# Reading a nanobody interface with a DUF4242 protein

The starting design is a nanobody that rests against helices and neighbouring loops of a DUF4242 domain-containing protein from Luteitalea sp. TBR-22. All structures here are computed, so every effect on binding is a prediction rather than a measurement.

Target sequence: MDMADASGSLRVHKDEPQTLLSPEEKPDHMPMYMIERDVPGAHTLTAEQQAGISGASCAVLDGMGPQIKWLQSYATENKITCIYEAASEDLIREHGAKGGFPVTRISEIASVLSPALAGK

Starting nanobody: QVQLVESGGGLVQAGGSLRLSCAASGLTSSILYAGWFRQAPGKEREFVAAISLLGVTKYADSVKGRFTISRDNSKNTQYLQMNSLKPEDTAVYYCAASSGFRPLRASDYDYWGQGTQVTVSS

Computed backbone of the complex, before any changes:
Amino acid sequence: MDMADASGSLRVHKDEPQTLLSPEEKPDHMPMYMIERDVPGAHTLTAEQQAGISGASCAVLDGMGPQIKWLQSYATENKITCIYEAASEDLIREHGAKGGFPVTRISEIASVLSPALAGK
Amino acid sequence: QVQLVESGGGLVQAGGSLRLSCAASGLTSSILYAGWFRQAPGKEREFVAAISLLGVTKYADSVKGRFTISRDNSKNTQYLQMNSLKPEDTAVYYCAASSGFRPLRASDYDYWGQGTQVTVSS
């Protein structure tokens, strides 16, 4: 019963960005998607090129509103694999068309597995 | 800064082919789109083709199926293969490069070549 106010964690004031949003303006839940993009030689993109591509993606997303959200991407030898939340696949295709990003395959992510599921 | 130099223009008979090249030098790692525009006498400069750093292509309707844009990132060079040429393809062709993500308007391109003449005779 003595759950501690003495947790010792640093308390940082956090601004709440949109406390008055109506329910119709944001979905309660958006599906997650894995997007595979065939890009021969993707592993040779320089850090500057990766920053440019990332900036272009963010700029496109800023114009598309809150029903699409980029989470993370991974570049391998000939592929960039991206993880997004989006209200539909059409938004993912629109983002690619606007930004010049190939869309080779879109898969809805049913679940995420991790070591935590084994009790680690 | 980026410098662009076109080559490969010339005179060709209708139905023929030409391949234009555009060599880029300088701070080329910021380029997200490469494109080609053309300008015929008395007309405004018009979009022909573009290719993104990641390989997505776009074409003007008037050239679809006849022209192919490609890019060799290792040589900082882009190409426009022009097949089945028609007299109305006669123009000065300009290569262009952009650090932005909108490929269709001339105002979206930051760097321009000096142009190469293509003349298609009937």

Numbering is sequential along each chain, not by an antibody scheme. The binder's CDR2 loop sets L53, L54 and V56 against a largely hydrophobic target patch that includes V39, L45, I53, I80, F101 and P102. Binder Y33 and S52 hydrogen-bond to the backbone of target G100. In CDR1, S29 meets target E48 and L32 lies over target G52. The binder's own F101, in CDR3, rests on target A56, A59 and V60.

Each step mutates the incumbent, the best design so far, and is compared with it.

## Step 1: S29K

Binder S29 touches and hydrogen-bonds to E48 on a target helix. What does a long, positive lysine do here?

Result: The design ranks higher, and S29K is carried forward. K29 only grazes E48, but binder S30 now hydrogen-bonds to E48 through its backbone and side chain and touches target Q49. The gain may come from a resettled loop, since no salt bridge appears.

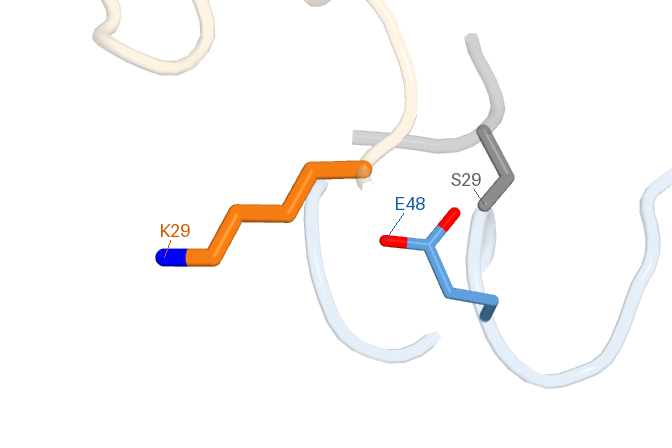
S29K near target E48, with the old binder laid onto the new pose, the old side chain gray, the new one orange and the target blue. These views use one predicted model apiece and draw its polar contacts as dashes; only those that persist from model to model count as bonds in the text.

## Step 2: L53A

Binder L53 lies against target Q49 and I53. What happens when it shrinks to alanine?

Result: The predicted effect is negative, so leucine stays. A53 only brushes the patch, and binder S30 and Y33 lose their hydrogen bonds, although binder F101 gains contacts. A methyl group probably covers too little of this hydrophobic surface.

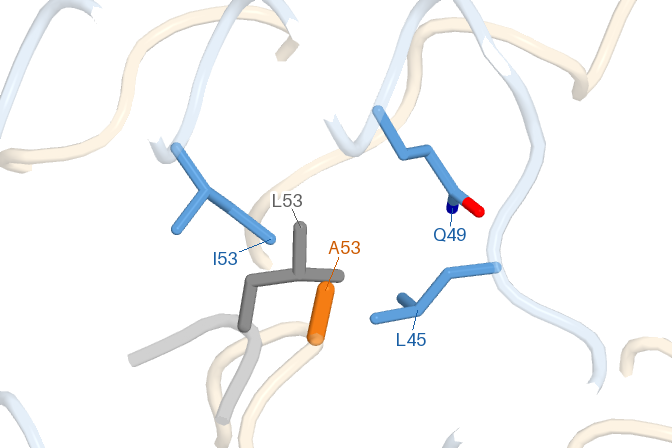
L53A beside target L45, Q49 and I53.

## Step 3: V56S

Binder V56 covers G100, F101 and P102 in a target loop. How does a small, polar serine compare?

Result: It ranks lower and is dropped. S56 hydrogen-bonds to the G100 backbone but leaves target F101 and P102. The new bond apparently does not repay the lost nonpolar contact.

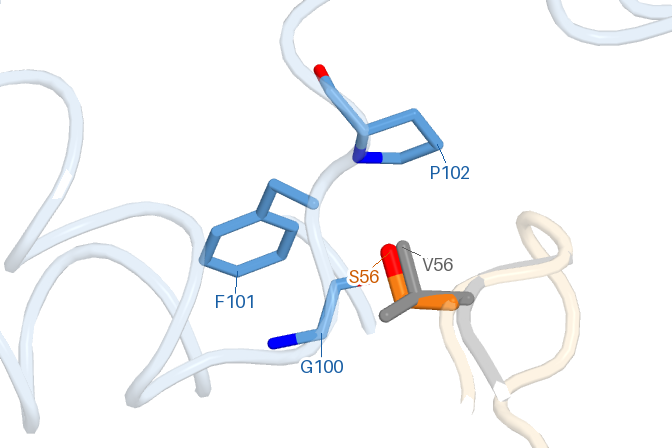
V56S beside target G100, F101 and P102.

## Step 4: K29Y

Binder K29 makes only glancing contact with target E48. What follows from placing tyrosine there?

Result: The predicted effect is strongly negative, and the incumbent stands. Y29 finds no lasting partner, and the hydrogen bonds from binder S30 and Y33 disappear. A bulky ring may disturb how CDR1 sits while adding nothing itself.

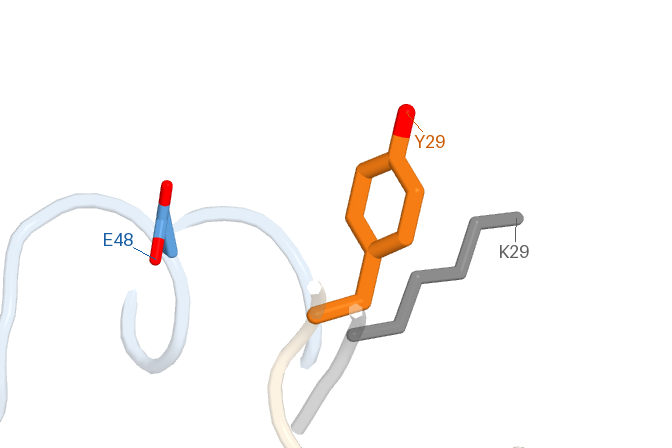
K29Y near target E48.

## Step 5: S52R

Binder S52 sits against target G100 and hydrogen-bonds to its backbone. How does arginine, with more reach and more donors, fare?

Result: The mutant ranks far lower and is discarded. It has no reliably modelled placement on the target, so its contacts cannot be read. Plausibly, arginine is too large for a spot so near the target backbone.

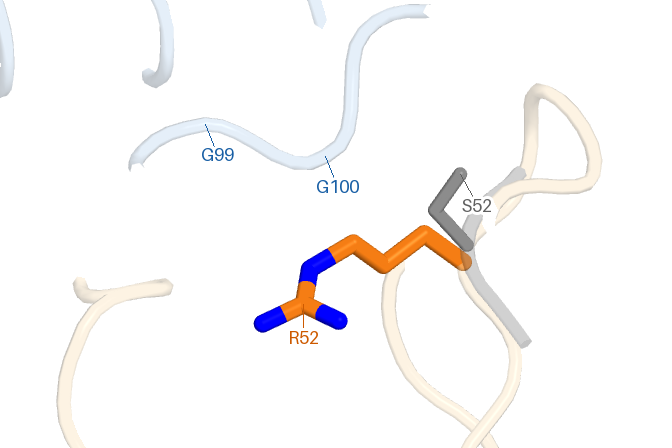
S52R with target G99 and G100.

## Step 6: K29F

Binder K29 still just skims target E48. What about phenylalanine, a ring without tyrosine's hydroxyl?

Result: This design ranks lower and is not kept. F29 makes no stable contact, and binder S30 loses its hold on target E48 and Q49. Neither aromatic residue engages the target, suggesting that this polar stretch offers a ring little to rest on.

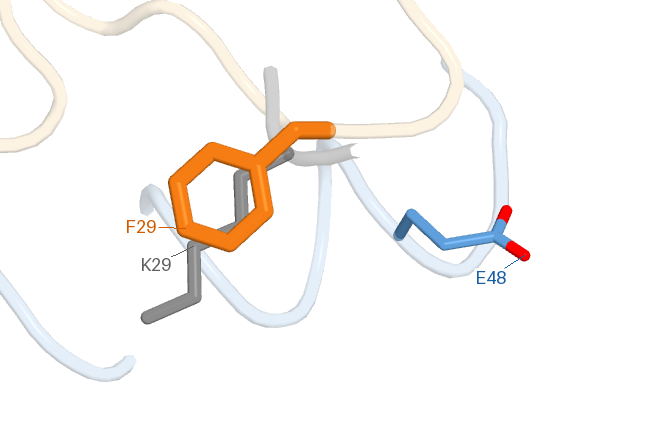
K29F near target E48.

## Step 7: K58R

Binder K58, in CDR2, lightly brushes target A97. Does it matter if arginine carries the positive charge instead?

Result: The ranking is essentially unchanged, and lysine remains. R58 hydrogen-bonds to the A97 backbone. Such a bond may bring little net gain when it replaces bonds to water.

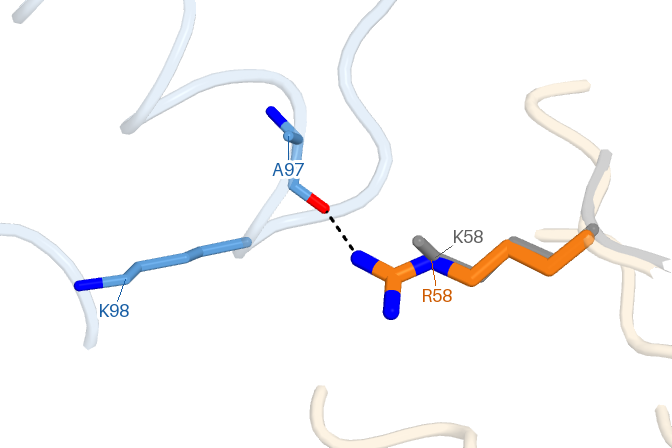
K58R beside target A97 and K98.

## Step 8: L32I

Binder L32 lies over target G52, where the lack of a side chain exposes the helix backbone. How does its isomer, isoleucine, compare?

Result: The predicted effect is negative, and leucine is retained. I32 still touches G52, so the contacts do not explain the drop. Branching nearer the backbone may fit less comfortably.

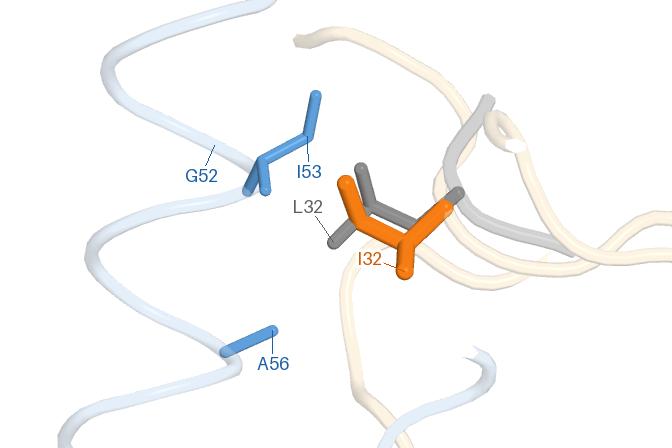
L32I beside target G52, I53 and A56.

## Step 9: S30I

Binder S30 hydrogen-bonds to target E48 and touches Q49. What happens with a nonpolar isoleucine?

Result: The design ranks about level with the incumbent, which stays. I30 gives up the hydrogen bonds and rests against E48 and Q49. Packing seems able to stand in for those bonds.

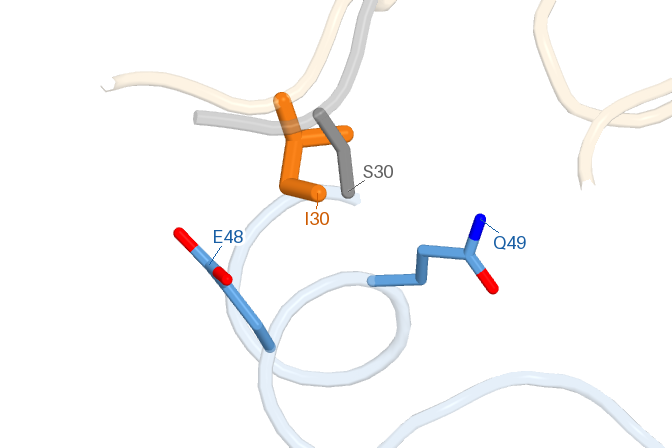
S30I beside target E48 and Q49.

## Step 10: L54F

Binder L54 nestles among target V39, I53, I80, F101 and P102. How does this hydrophobic pocket receive a larger phenylalanine?

Result: The design ranks far lower, so L54 stays. F54 keeps most of those partners but misses I80, and binder L53 loses target Q49. The flat ring probably cannot enter the pocket as leucine does.

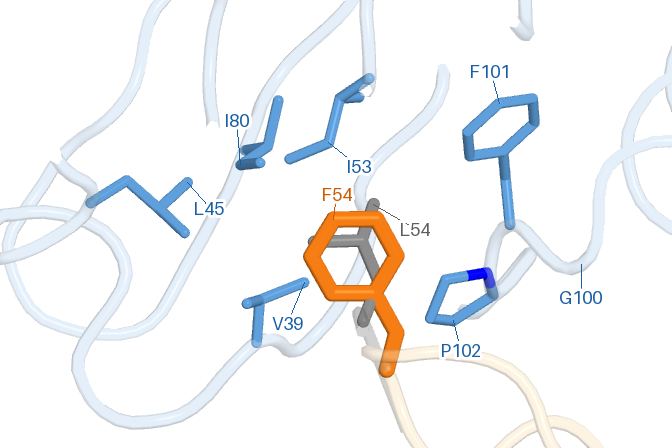
L54F among target V39, L45, I53, I80, G100, F101 and P102.

## Step 11: L54Q

Binder L54 reaches I80 on a target strand, along with the surrounding nonpolar residues. What does glutamine, similar in size but polar, do?

Result: A strongly negative predicted effect rules it out. The modelled complex is too uncertain to interpret. A likely cause is the cost of burying an amide among side chains that cannot hydrogen-bond to it.

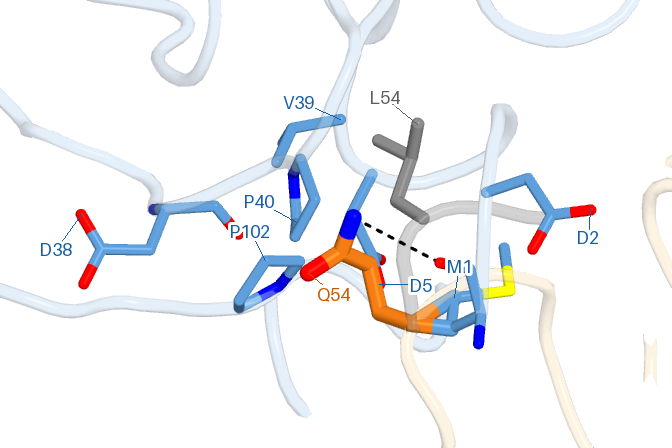
L54Q with target M1, D2, D5, D38, V39, P40 and P102.

## Step 12: S52Q

Binder S52 bonds to the backbone of target G100. How does glutamine, neutral and shorter than arginine, serve here?

Result: It ranks far lower, and serine is kept. Q52 touches G100 without the hydrogen bond, while binder Y33 stops resting on G100 and gains a bond to the target G99 backbone. Both substitutions suggest a need for a short polar side chain.

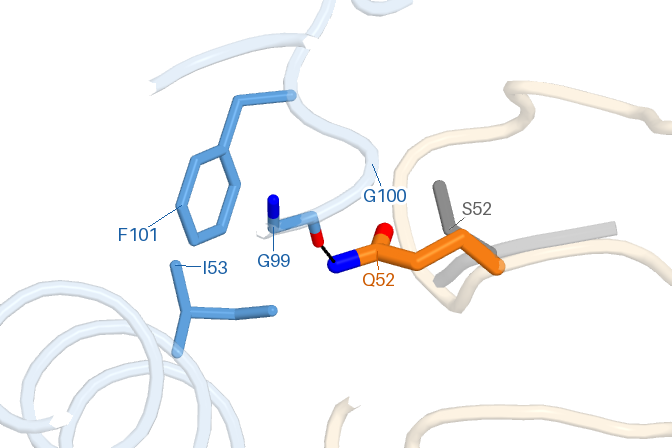
S52Q beside target I53, G99, G100 and F101.

## Step 13: L32K

Binder L32 covers target G52. What changes with lysine, a flexible chain with a charged tip?

Result: The predicted effect is large and negative, leaving the incumbent in place. K32 touches target A56 instead, and binder S30 and Y33 lose packing against target Q49 and G100, respectively. The charge probably suits this uncharged helix surface poorly.

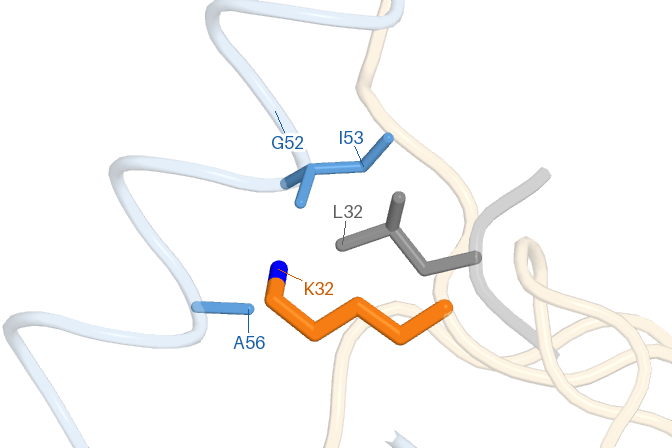
L32K beside target G52, I53 and A56.

## Step 14: P103Y

Binder P103, in CDR3, has no consistent contact with the target. What does tyrosine do in its place?

Result: The mutant ranks higher, so P103Y joins S29K in the incumbent. Y103 hydrogen-bonds to the backbone of target A97 and leans on K98. Binder Y33 shifts from target G100 to G99, binder F101 gains target G55, and binder S30 leaves Q49. Tyrosine's reach likely extends the interface, though removing proline may also let the loop adjust.

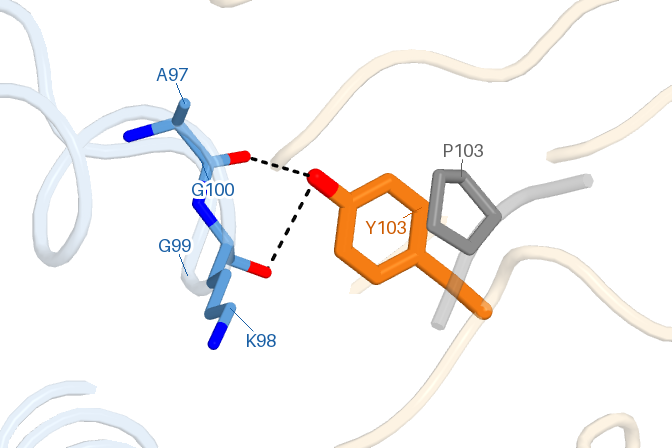
P103Y beside target A97, K98, G99 and G100.

## Step 15: K29D

Binder K29 scarcely reaches the negatively charged target E48. What happens when a short, negative aspartate replaces it?

Result: The predicted effect is positive, and D29 enters the incumbent. It fits against target T46, E48 and Q49, and binder L53 regains target L45, while binder S30 loses its bonds to E48. Closer packing apparently outweighs the nearby like charge. Since lysine and aspartate each brought a gain, charge alone does not explain this position.

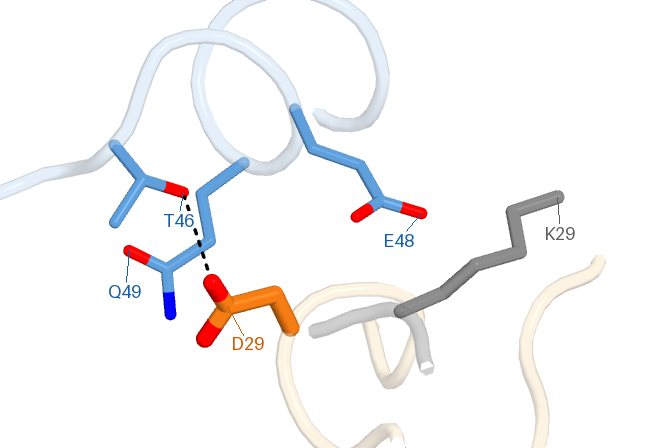
K29D beside target T46, E48 and Q49, with the old binder laid onto the new pose.

## Step 16: L54V

Binder L54 now contacts target V39, I53, I80 and P102. How does valine, also branched and nonpolar but shorter, compare?

Result: Valine ranks far lower and is set aside. It touches target V39, F101 and P102 but loses I53 and I80, probably leaving the pocket underfilled.

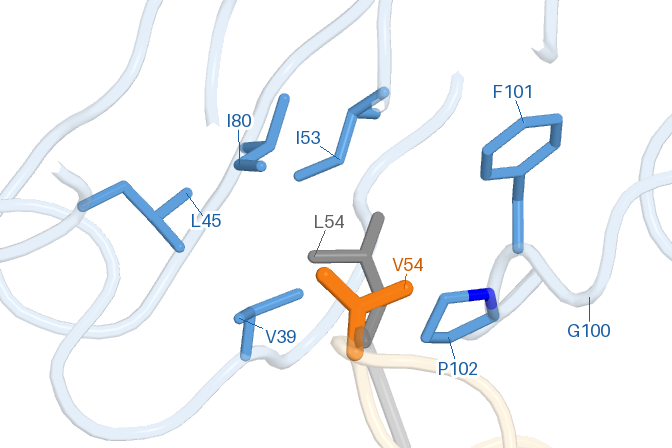
L54V among target V39, L45, I53, I80, G100, F101 and P102.

## Step 17: L32Q

Binder L32 still rests on target G52. What does an uncharged, polar glutamine bring?

Result: The predicted effect is strongly negative, and the incumbent holds. Q32 keeps G52 and hydrogen-bonds to the target I53 backbone. Binder L54 gains target F101, but Y33 loses target G99, and binder F101 trades target G55 for V60. The amide may unsettle its neighbours more than its bond repays.

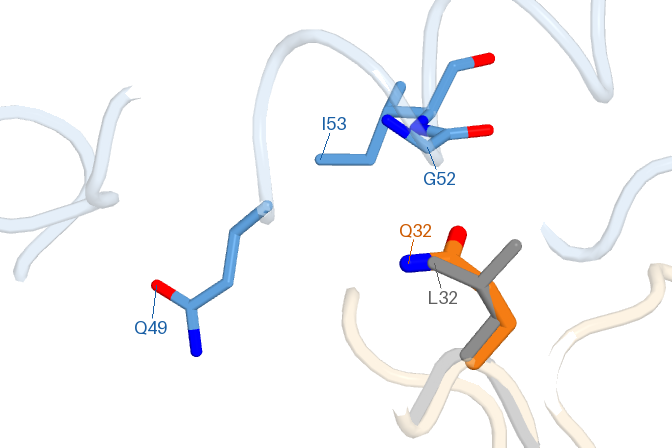
L32Q beside target Q49, G52 and I53.

## The final design: S29D and P103Y

The best design carries S29D, reached by way of lysine, and P103Y. It ranks far higher than the start, and its interface is predicted with confidence.

Final sequence: QVQLVESGGGLVQAGGSLRLSCAASGLTDSILYAGWFRQAPGKEREFVAAISLLGVTKYADSVKGRFTISRDNSKNTQYLQMNSLKPEDTAVYYCAASSGFRYLRASDYDYWGQGTQVTVSS

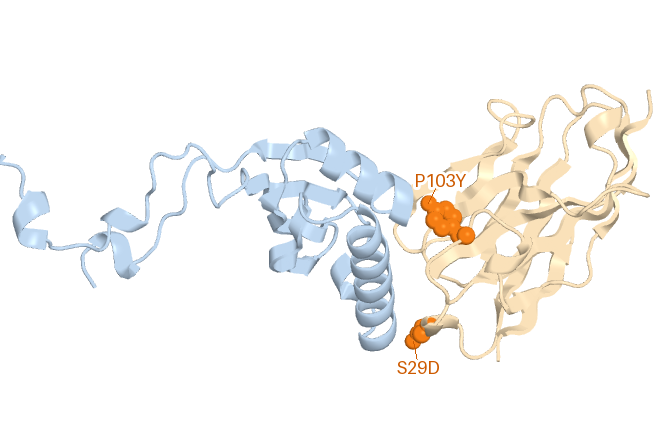
The whole final complex, with the target pale blue, the binder pale orange and the changed side chains, D29 and Y103, as orange spheres.

## What this target wants from a binder

The predictions favor a closely fitted hydrophobic core in CDR2. Binder L54 reaches target I53 and I80, and the larger, smaller and polar replacements tried all rank far lower. Beside it, binder L53 and V56 appear to need their nonpolar bulk.

Where the target exposes backbone, the favored binder residues are a small S52 bonding to target G100 and a leucine at position 32 covering target G52. Longer side chains at 52 are disfavored, as are polar or differently branched ones at 32.

At the edges, the predictions favor binder Y103, which in the final model hydrogen-bonds to the backbone of target A97 and K98, and a compact D29 against target T46, E48 and Q49. Aromatic rings at binder position 29 are disfavored, while positions 30 and 58 each tolerate the mutation tried. Avoid giving up a good nonpolar fit merely to gain a hydrogen bond: V56S and L32Q both form one, and both have a negative predicted effect.